Designing a nanobody against Campylobacter beta-lactamase

This site on Campylobacter beta-lactamase poses a mixed chemical problem. Its helices and loops put greasy methionine and leucine side chains beside charged groups and exposed backbone, so a binder has to cover nonpolar surface while making up for the water it strips from polar atoms. All structures and binding effects here are computed, not measured.

The target, possibly one domain of the protein: MRAVSRGEWANAVQYFTAACYNYNDNEAGSCKELGVIYEYGKGGAGPQRVKKNDALSKQAYAQCCKKSGGLMRECCKKVGK

The starting nanobody: QVQLQESGGGLVQAGGSLRLSCATSTHLSNIEKAAWFRQAPGKEREFVAVLEISDGKTDYANSVKNRFTISRDNAKNTVYLQMNSLKPEDTAVYYCAALVRERYGGYSYETLNWGQGTQVTVSS

Co-folded model of the target and the binder:
Amino acid sequence: MRAVSRGEWANAVQYFTAACYNYNDNEAGSCKELGVIYEYGKGGAGPQRVKKNDALSKQAYAQCCKKSGGLMRECCKKVGK
Amino acid sequence: QVQLQESGGGLVQAGGSLRLSCATSTHLSNIEKAAWFRQAPGKEREFVAVLEISDGKTDYANSVKNRFTISRDNAKNTVYLQMNSLKPEDTAVYYCAALVRERYGGYSYETLNWGQGTQVTVSS
């Protein structure tokens, strides 16, 4: 969350990607934040820009839904569940 | 980081009862949802029960409806699972989970936090 508060979106993506997919199974929240970043894109035209990417967004939301056991309903809704 | 600690598991005969406790390191008003999941050997973790803290709404897996009750005690920052009419197929490690609203700077987000689990074994 520190990178997000500083507008360091590319750094935030690296952290959330590691936590969501590689860090441990208790990080469904990291998957949600990753899904949001890719859904909208962040950082404008700056050096920390992350472009919108619908495929990576849906992948992250699907992982969020799976890791949370369905508890994070907003993630599940994003992928039609 | 919110800490969750389960307790109250053990060995019980079929037809018996157990009450699981989940102590939280945060006031329950910070929790959006509290839930119980379980994992039997060789199976995936499965949903058992959920409680929405703000309005008290609950939901249960079909396999435990009318036998299990999720509840809370706000003064103790503790969530419970009362398990009655236990069956051998209820044997599992039971996990407490909490969906917590958090803020960092002006940014609001949710974190899902898990306990370490407590073993419940139901003998026939």
């Amino acid at each position: 969350m520190r990178a997000v508060s500083r507008g360091e979106w590319a750094n935030a993506v690296q952290y959330f990607t590691a936590a969501c997919y590689n860090y441990n199974d208790n990080e469904a929240g990291s998957c949600k934040e990753l899904g949001v970043i890719y859904e909208y894109g962040k950082g404008g035209a700056g050096p920390q820009r992350v472009k919108k990417n619908d495929a990576l967004s849906k992948q992250a939301y699907a992982q969020c839904c799976k890791k949370s056991g369905g508890l994070m309903r907003e993630c599940c809704k994003k992928v039609g569940k | 980081q919110v800490q969750l600690q389960e307790s109250g598991g053990g060995l019980v005969q079929a037809g018996g009862s157990l009450r699981l406790s989940c102590a939280t390191s945060t006031h329950l008003s910070n929790i959006e949802k509290a839930a119980w999941f379980r994992q039997a050997p060789g199976k995936e973790r499965e949903f058992v029960a959920v409680l929405e803290i703000s309005d008290g709404k609950t939901d249960y897996a079909n396999s435990v409806k009318n036998r299990f009750t999720i509840s809370r005690d706000n003064a103790k920052n503790t969530v419970y699972l009362q398990m009655n009419s236990l069956k051998p197929e209820d044997t599992a490690v039971y996990y407490c989970a909490a969906l917590v609203r958090e803020r960092y700077g002006g940014y609001s987000y949710e974190t899902l936090n898990w306990g370490q689990g407590t073993q419940v074994t139901v003998s026939s």

Numbering is sequential along each chain, not by an antibody scheme, and residues belong to the binder unless I label them as the target's. Each mutant is built on the best design so far, which I call the reference.

The first mutant is T111N, in CDR3, where the threonine has no steady target contact. If T111N is engineered into this binder, the target is predicted to find it a far tighter partner. The asparagine hydrogen bonds to the backbone of target N26, A28 and G29, and W114 gains hydrogen bonds to target N26 and K67, although K33 and V50 let go of target L71. The amide probably reaches backbone groups that threonine cannot. This becomes the reference.

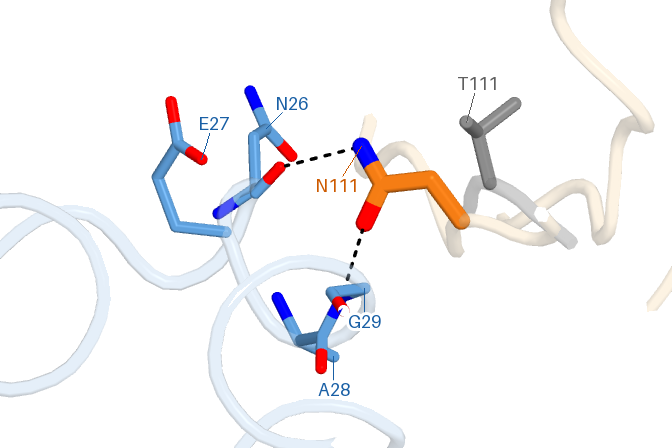
T111N, with the old side chain in gray, the new one in orange, and target N26, E27, A28 and G29 in blue. Here and below, any dashes link polar atoms that lie close in one sampled model; the discussion ignores those that don't recur across predictions.

Next is E110W/L112A, also in CDR3. E110 forms a salt bridge with target K32, near the like charge of target E74, while L112 rests against target S68, L71 and M72. This binder should bind far less avidly than the reference. The pose shifts, with W110 lying on target A28, G29 and M72 and A112 only grazing target S68. Losing the charge pair, the nonpolar cover or both could explain it.

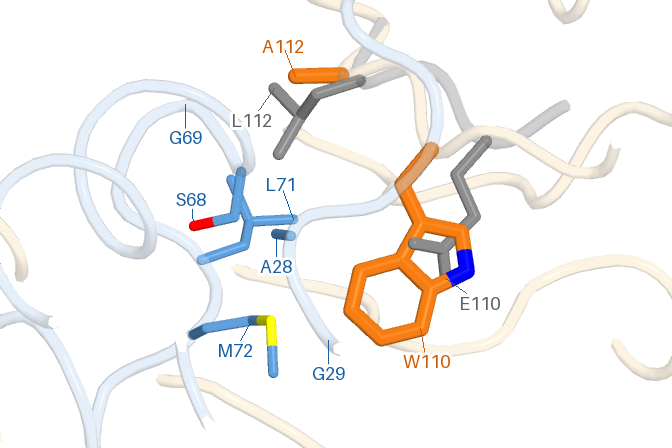
E110W/L112A near target A28, G29, S68, L71 and M72, with the old binder laid onto the new pose.

E102R/L112V reverses a CDR3 charge that has no steady partner and shortens the leucine lying on target S68, L71 and M72. I'd call it a predicted winner for binding. Valine keeps those contacts, R102 finds no steady partner, and E110 replaces L99 against target M72. Valine seems large enough for this patch, but neither change can be credited alone. Both carry forward.

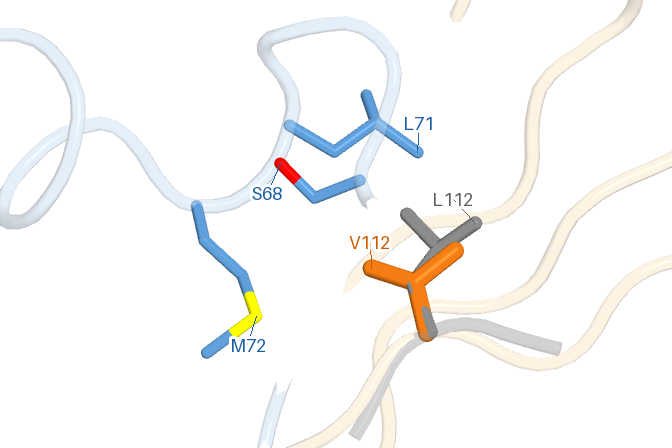
L112V beside target S68, L71 and M72.

E32L changes a CDR1 glutamate that has no lasting contact with the target. With the reference as the baseline, it leaves predicted affinity about level. The leucine makes no steady contact either. Elsewhere, E110 loses target K32 and M72 while W114 gains target S68, with no evident net effect. The change is not kept.

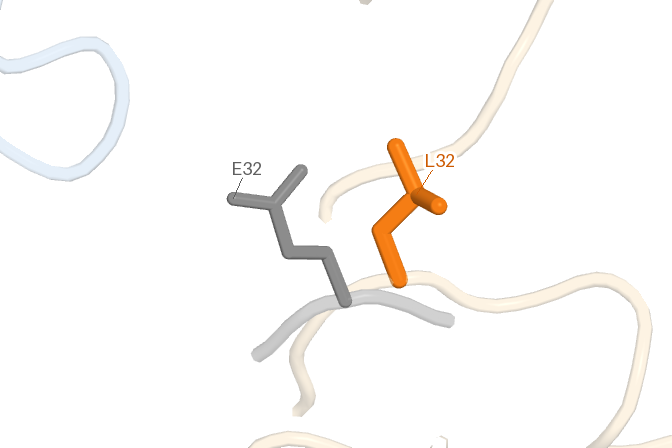
E32L, with no target residue close enough to draw.

Y107D/N111S/N113S is all in CDR3. Y107 touches target M1 and V4 and hydrogen bonds to target E33, N111 holds the target backbone, and N113 brushes target N26. With these changes, the target is expected to find the nanobody a far looser partner. All the new side chains make only glancing contact. Lost ring packing and hydrogen bonds are likely causes, and aspartate may also be unwelcome near target E33.

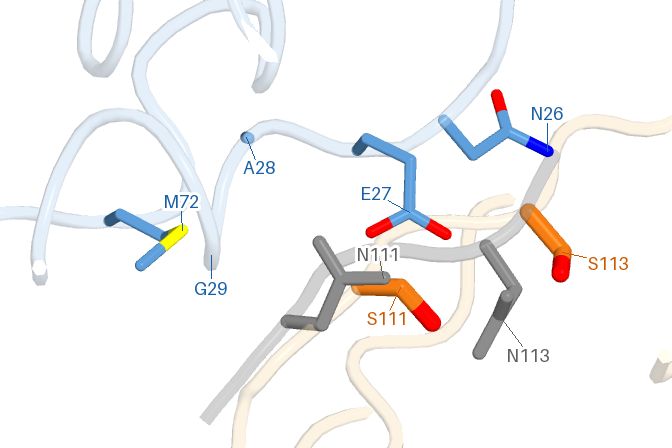
N111S and N113S with target N26, E27, A28, G29 and M72.

In L99W/Y107R/Y109H, the CDR3 leucine only skims target L71 and M72, and Y107 meets target M1, V4 and E33. Y109 lies against target M1, G29 and E33 and hydrogen bonds to the backbone of target S30. This mutant should bind much less avidly than the reference. W99 still only skims, R107 forms a salt bridge with target E33, and H109 hydrogen bonds to that same glutamate. The tyrosine packing is gone, including that of Y104 on target M1, so polar pairing may be a poor substitute here.

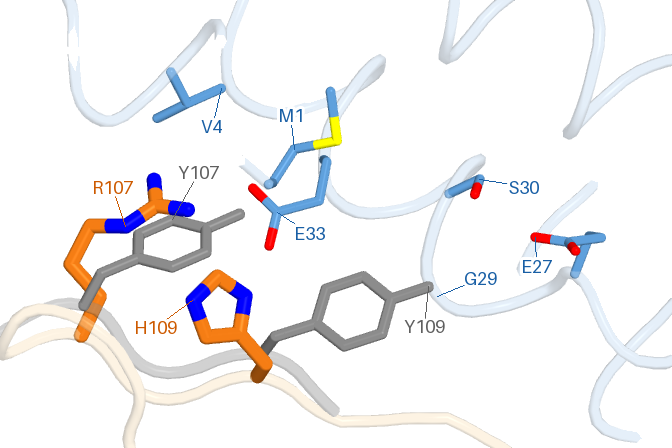
Y107R and Y109H with target M1, V4, G29, S30 and E33.

Y107N/V112L replaces the tyrosine on target M1, V4 and E33 and the valine on target S68, L71 and M72. I'd call it a heavy loser in predicted binding. N107 has no steady contact, and L112 touches target S68 and L71, leaving target M72 to L99. Since leucine served at 112 earlier, I suspect the missing ring, though this pair cannot prove it.

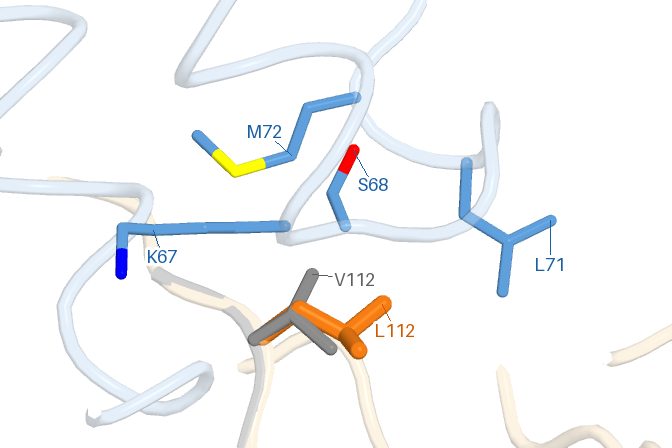
V112L beside target K67, S68, L71 and M72.

N111S/V112L pairs that same valine change with replacement of the amide bonded to target N26, A28 and G29. Against the reference, it sharply lowers computed affinity. S111 just brushes target E27, L112 sits on target A28 and S68, and framework R45 loses its salt bridge to target D25. Serine may be too short to reproduce the asparagine's bonding.

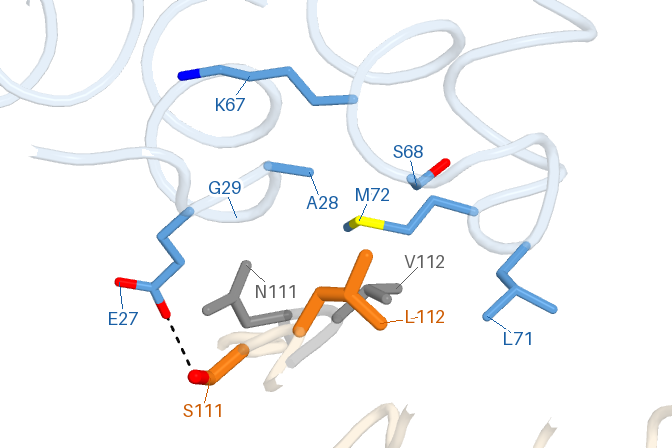
N111S/V112L with target E27, A28, G29, S68, L71 and M72.

Y109Q/N111S alters the ring lying on target M1, G29 and E33 along with the backbone-binding asparagine. If both changes go in, the target should find this a much looser partner. The nanobody shifts, putting Q109 on target E27 and S111 on target N26. Y107 and E110 find new contacts, but A35, R45 and Y104 lose old ones. The replaced residues plausibly help set the position of CDR3.

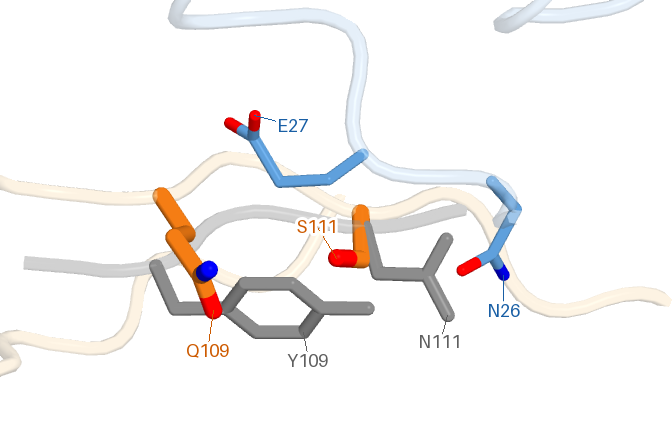
Y109Q/N111S near target N26 and E27, with the old binder superimposed on the new pose.

I53L swaps isomers at a CDR2 position with no steady target contact. The binder with I53L should bind about as avidly as the reference. Leucine is equally uninvolved, which fits a conservative change outside the interface. The reference stays as it is.

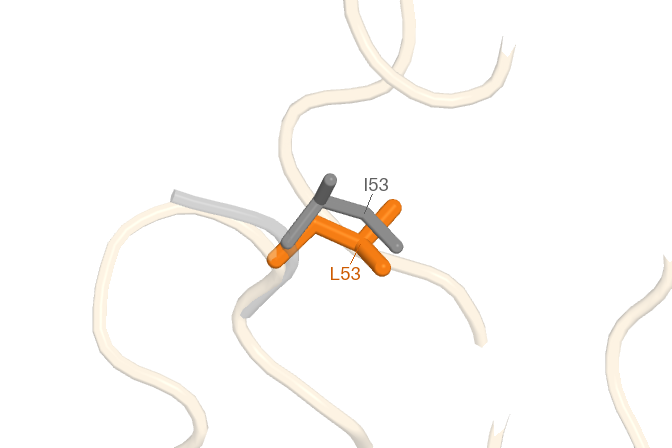
I53L, with no target residue within drawing distance.

D55S/K57R/V100G changes two CDR2 residues and one in CDR3, none in steady contact with the target. I'd call this a winner for modelled binding. The new residues make no steady contacts either, but R102 now forms a salt bridge with target E27 and W114 settles on target S68, while E110 leaves target M72. Glycine might let CDR3 adjust, though the changes were not separated. All three enter the reference.

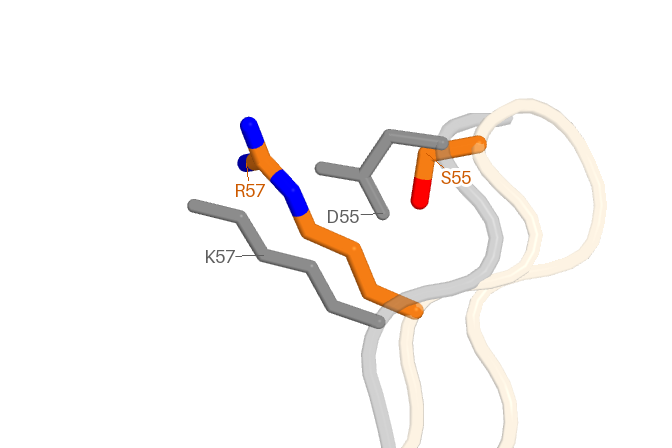
D55S and K57R, with no target residue near enough to show.

A35Q/Y107H changes a CDR1 alanine nestled against target L71 and the tyrosine on target V4 and E33. Built this way, the nanobody is predicted to be a far looser partner for the target. No reliable pose emerges, so contacts cannot explain the result. Crowding at 35 and a smaller ring at 107 are only guesses.

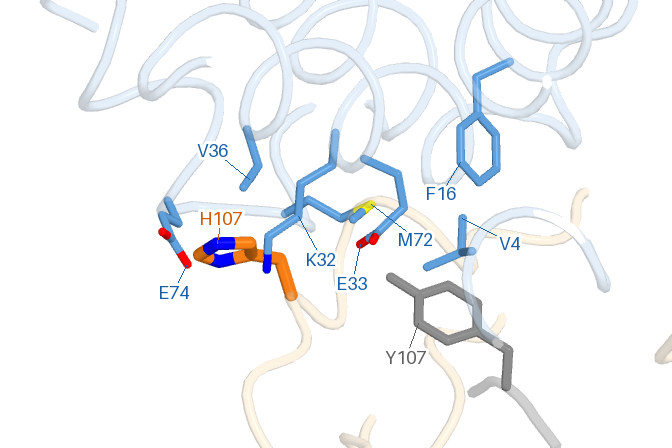
Y107H laid onto the earlier design's pose, near target V4, F16, K32 and E33.

Y109R/N111K puts long cations in place of the ring on target M1, G29 and E33 and the amide on the target backbone. It should bind far less avidly than the reference. In a shifted pose, R109 reaches target Y15, F16 and S30 and pairs with target E27, while K111 lies on target N26 and E27. R45 and R102 lose their salt bridges. The new contacts apparently do not repay the loss of the original arrangement.

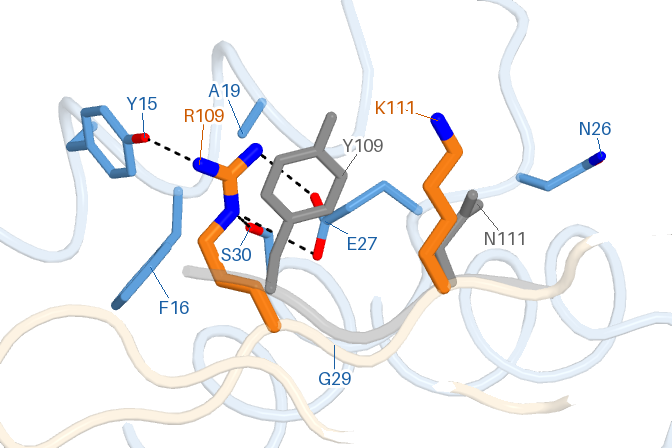
Y109R/N111K near target Y15, F16, N26, E27 and S30, with the old binder laid onto the new pose.

Y109R/E110Y replaces that same ring and the glutamate paired with target K32. I'd call it a predicted loser by a wide margin. The pose moves, leaving R109 on target E27 and Y110 on target G29 and M72, with new backbone hydrogen bonds to target E27 and A28. The salt bridges of R45, R102 and E110 all disappear, which probably contributes.

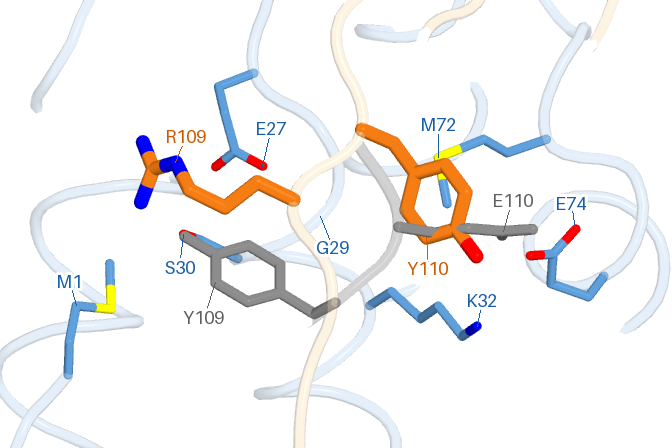
Y109R/E110Y with target M1, E27, G29, K32 and M72.

In A35I/V50P/G106E, the alanine sits against target L71, the CDR2 valine grazes that leucine, and the CDR3 glycine brushes target S5. Relative to the reference, these changes greatly lower expected affinity. The complex cannot be placed with confidence, so there are no new contacts to interpret. Bulk at 35, proline's backbone constraint or lost glycine flexibility could each matter.

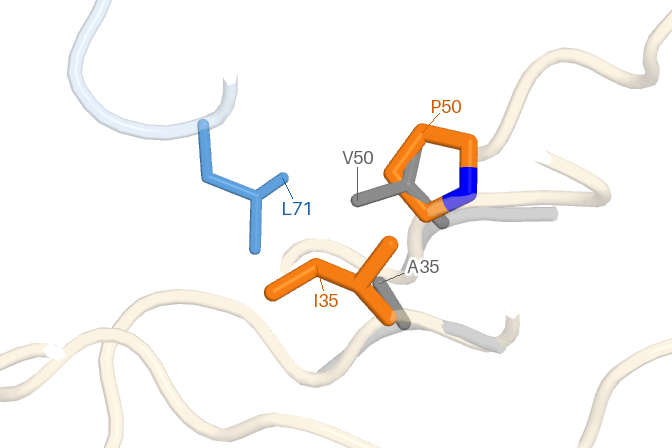
A35I and V50P beside target L71, with the mutant laid onto the earlier design's pose.

Now take N111S alone, replacing the amide bonded to the backbone of target N26, A28 and G29. With this change, the target is predicted to find the binder a far looser partner. Serine still bonds to target A28 and G29 and adds target E27, but loses the bond to target N26 and the packing on target G29. This isolates position 111, and suggests that asparagine's reach and shape matter beyond simple polarity.

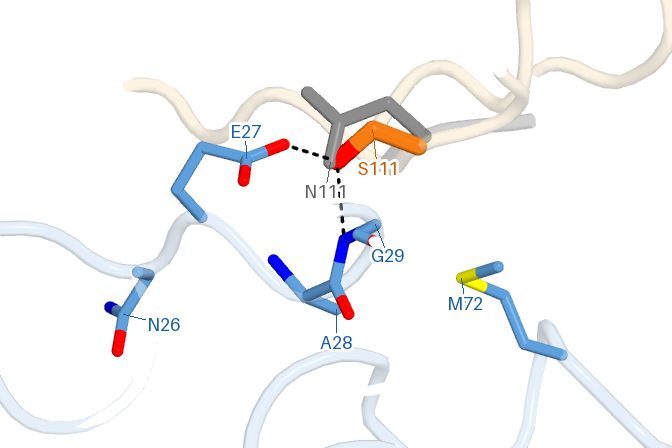
N111S with target N26, E27, A28, G29 and M72.

R102E/Y109R/V112I changes the arginine paired with target E27, the ring on target M1, G29 and E33, and the valine on target S68, L71 and M72. This binder should bind much less avidly than the reference. Neither E102 nor R109 holds a steady contact, and I112 misses target M72. Y107 and N111 also lose hydrogen bonds, to target E33 and A28 respectively. Charge repulsion at 102 and the missing ring are both plausible causes.

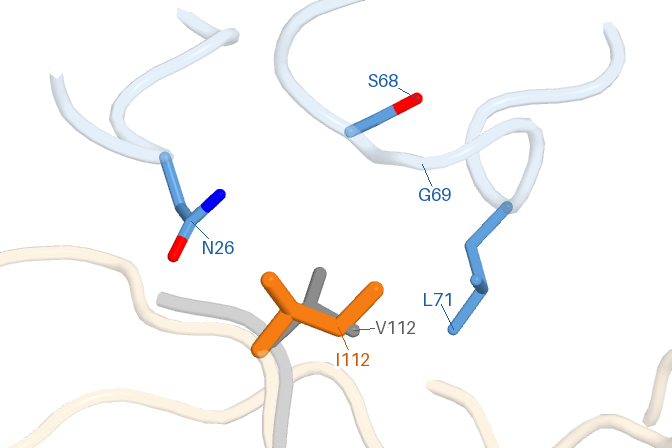
V112I near target N26, S68, G69 and L71, with the old binder overlaid on the new pose.

The best design overall is D55S/K57R/V100G/E102R/T111N/L112V. Its modelled interface is confident, and it is predicted to bind far better than the starting nanobody.

Its sequence: QVQLQESGGGLVQAGGSLRLSCATSTHLSNIEKAAWFRQAPGKEREFVAVLEISSGRTDYANSVKNRFTISRDNAKNTVYLQMNSLKPEDTAVYYCAALGRRRYGGYSYENVNWGQGTQVTVSS

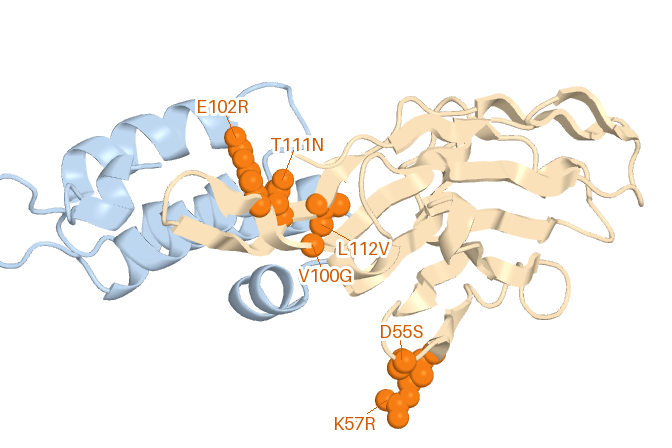
The whole final complex, with the target in pale blue, the binder in pale orange and side chains that differ from the start as orange spheres.

For this target, the predictions favor an interface carried mostly by CDR3. The best-supported choice is asparagine at 111, bonding to the backbone of target N26, A28 and G29, where both threonine and serine fare far worse. They also favor tyrosines at 107 and 109 across target M1, V4, G29 and E33. Every mutant lacking either falls far behind, although each carries other changes too.

Around that core, the favored design has a medium-sized nonpolar residue, V112, on target S68, L71 and M72, and a small A35 against target L71, supported by framework F37 and W114. Its charges are complementary, with R45, R102 and E110 meeting target D25, E27 and K32 respectively. The predictions argue against shortening 111, trading the tyrosines for charged or smaller polar residues and, less certainly, enlarging 35 or making 110 aromatic. Be wary as well of new contacts that come with a displaced pose, since every such mutant here is predicted to bind far more weakly.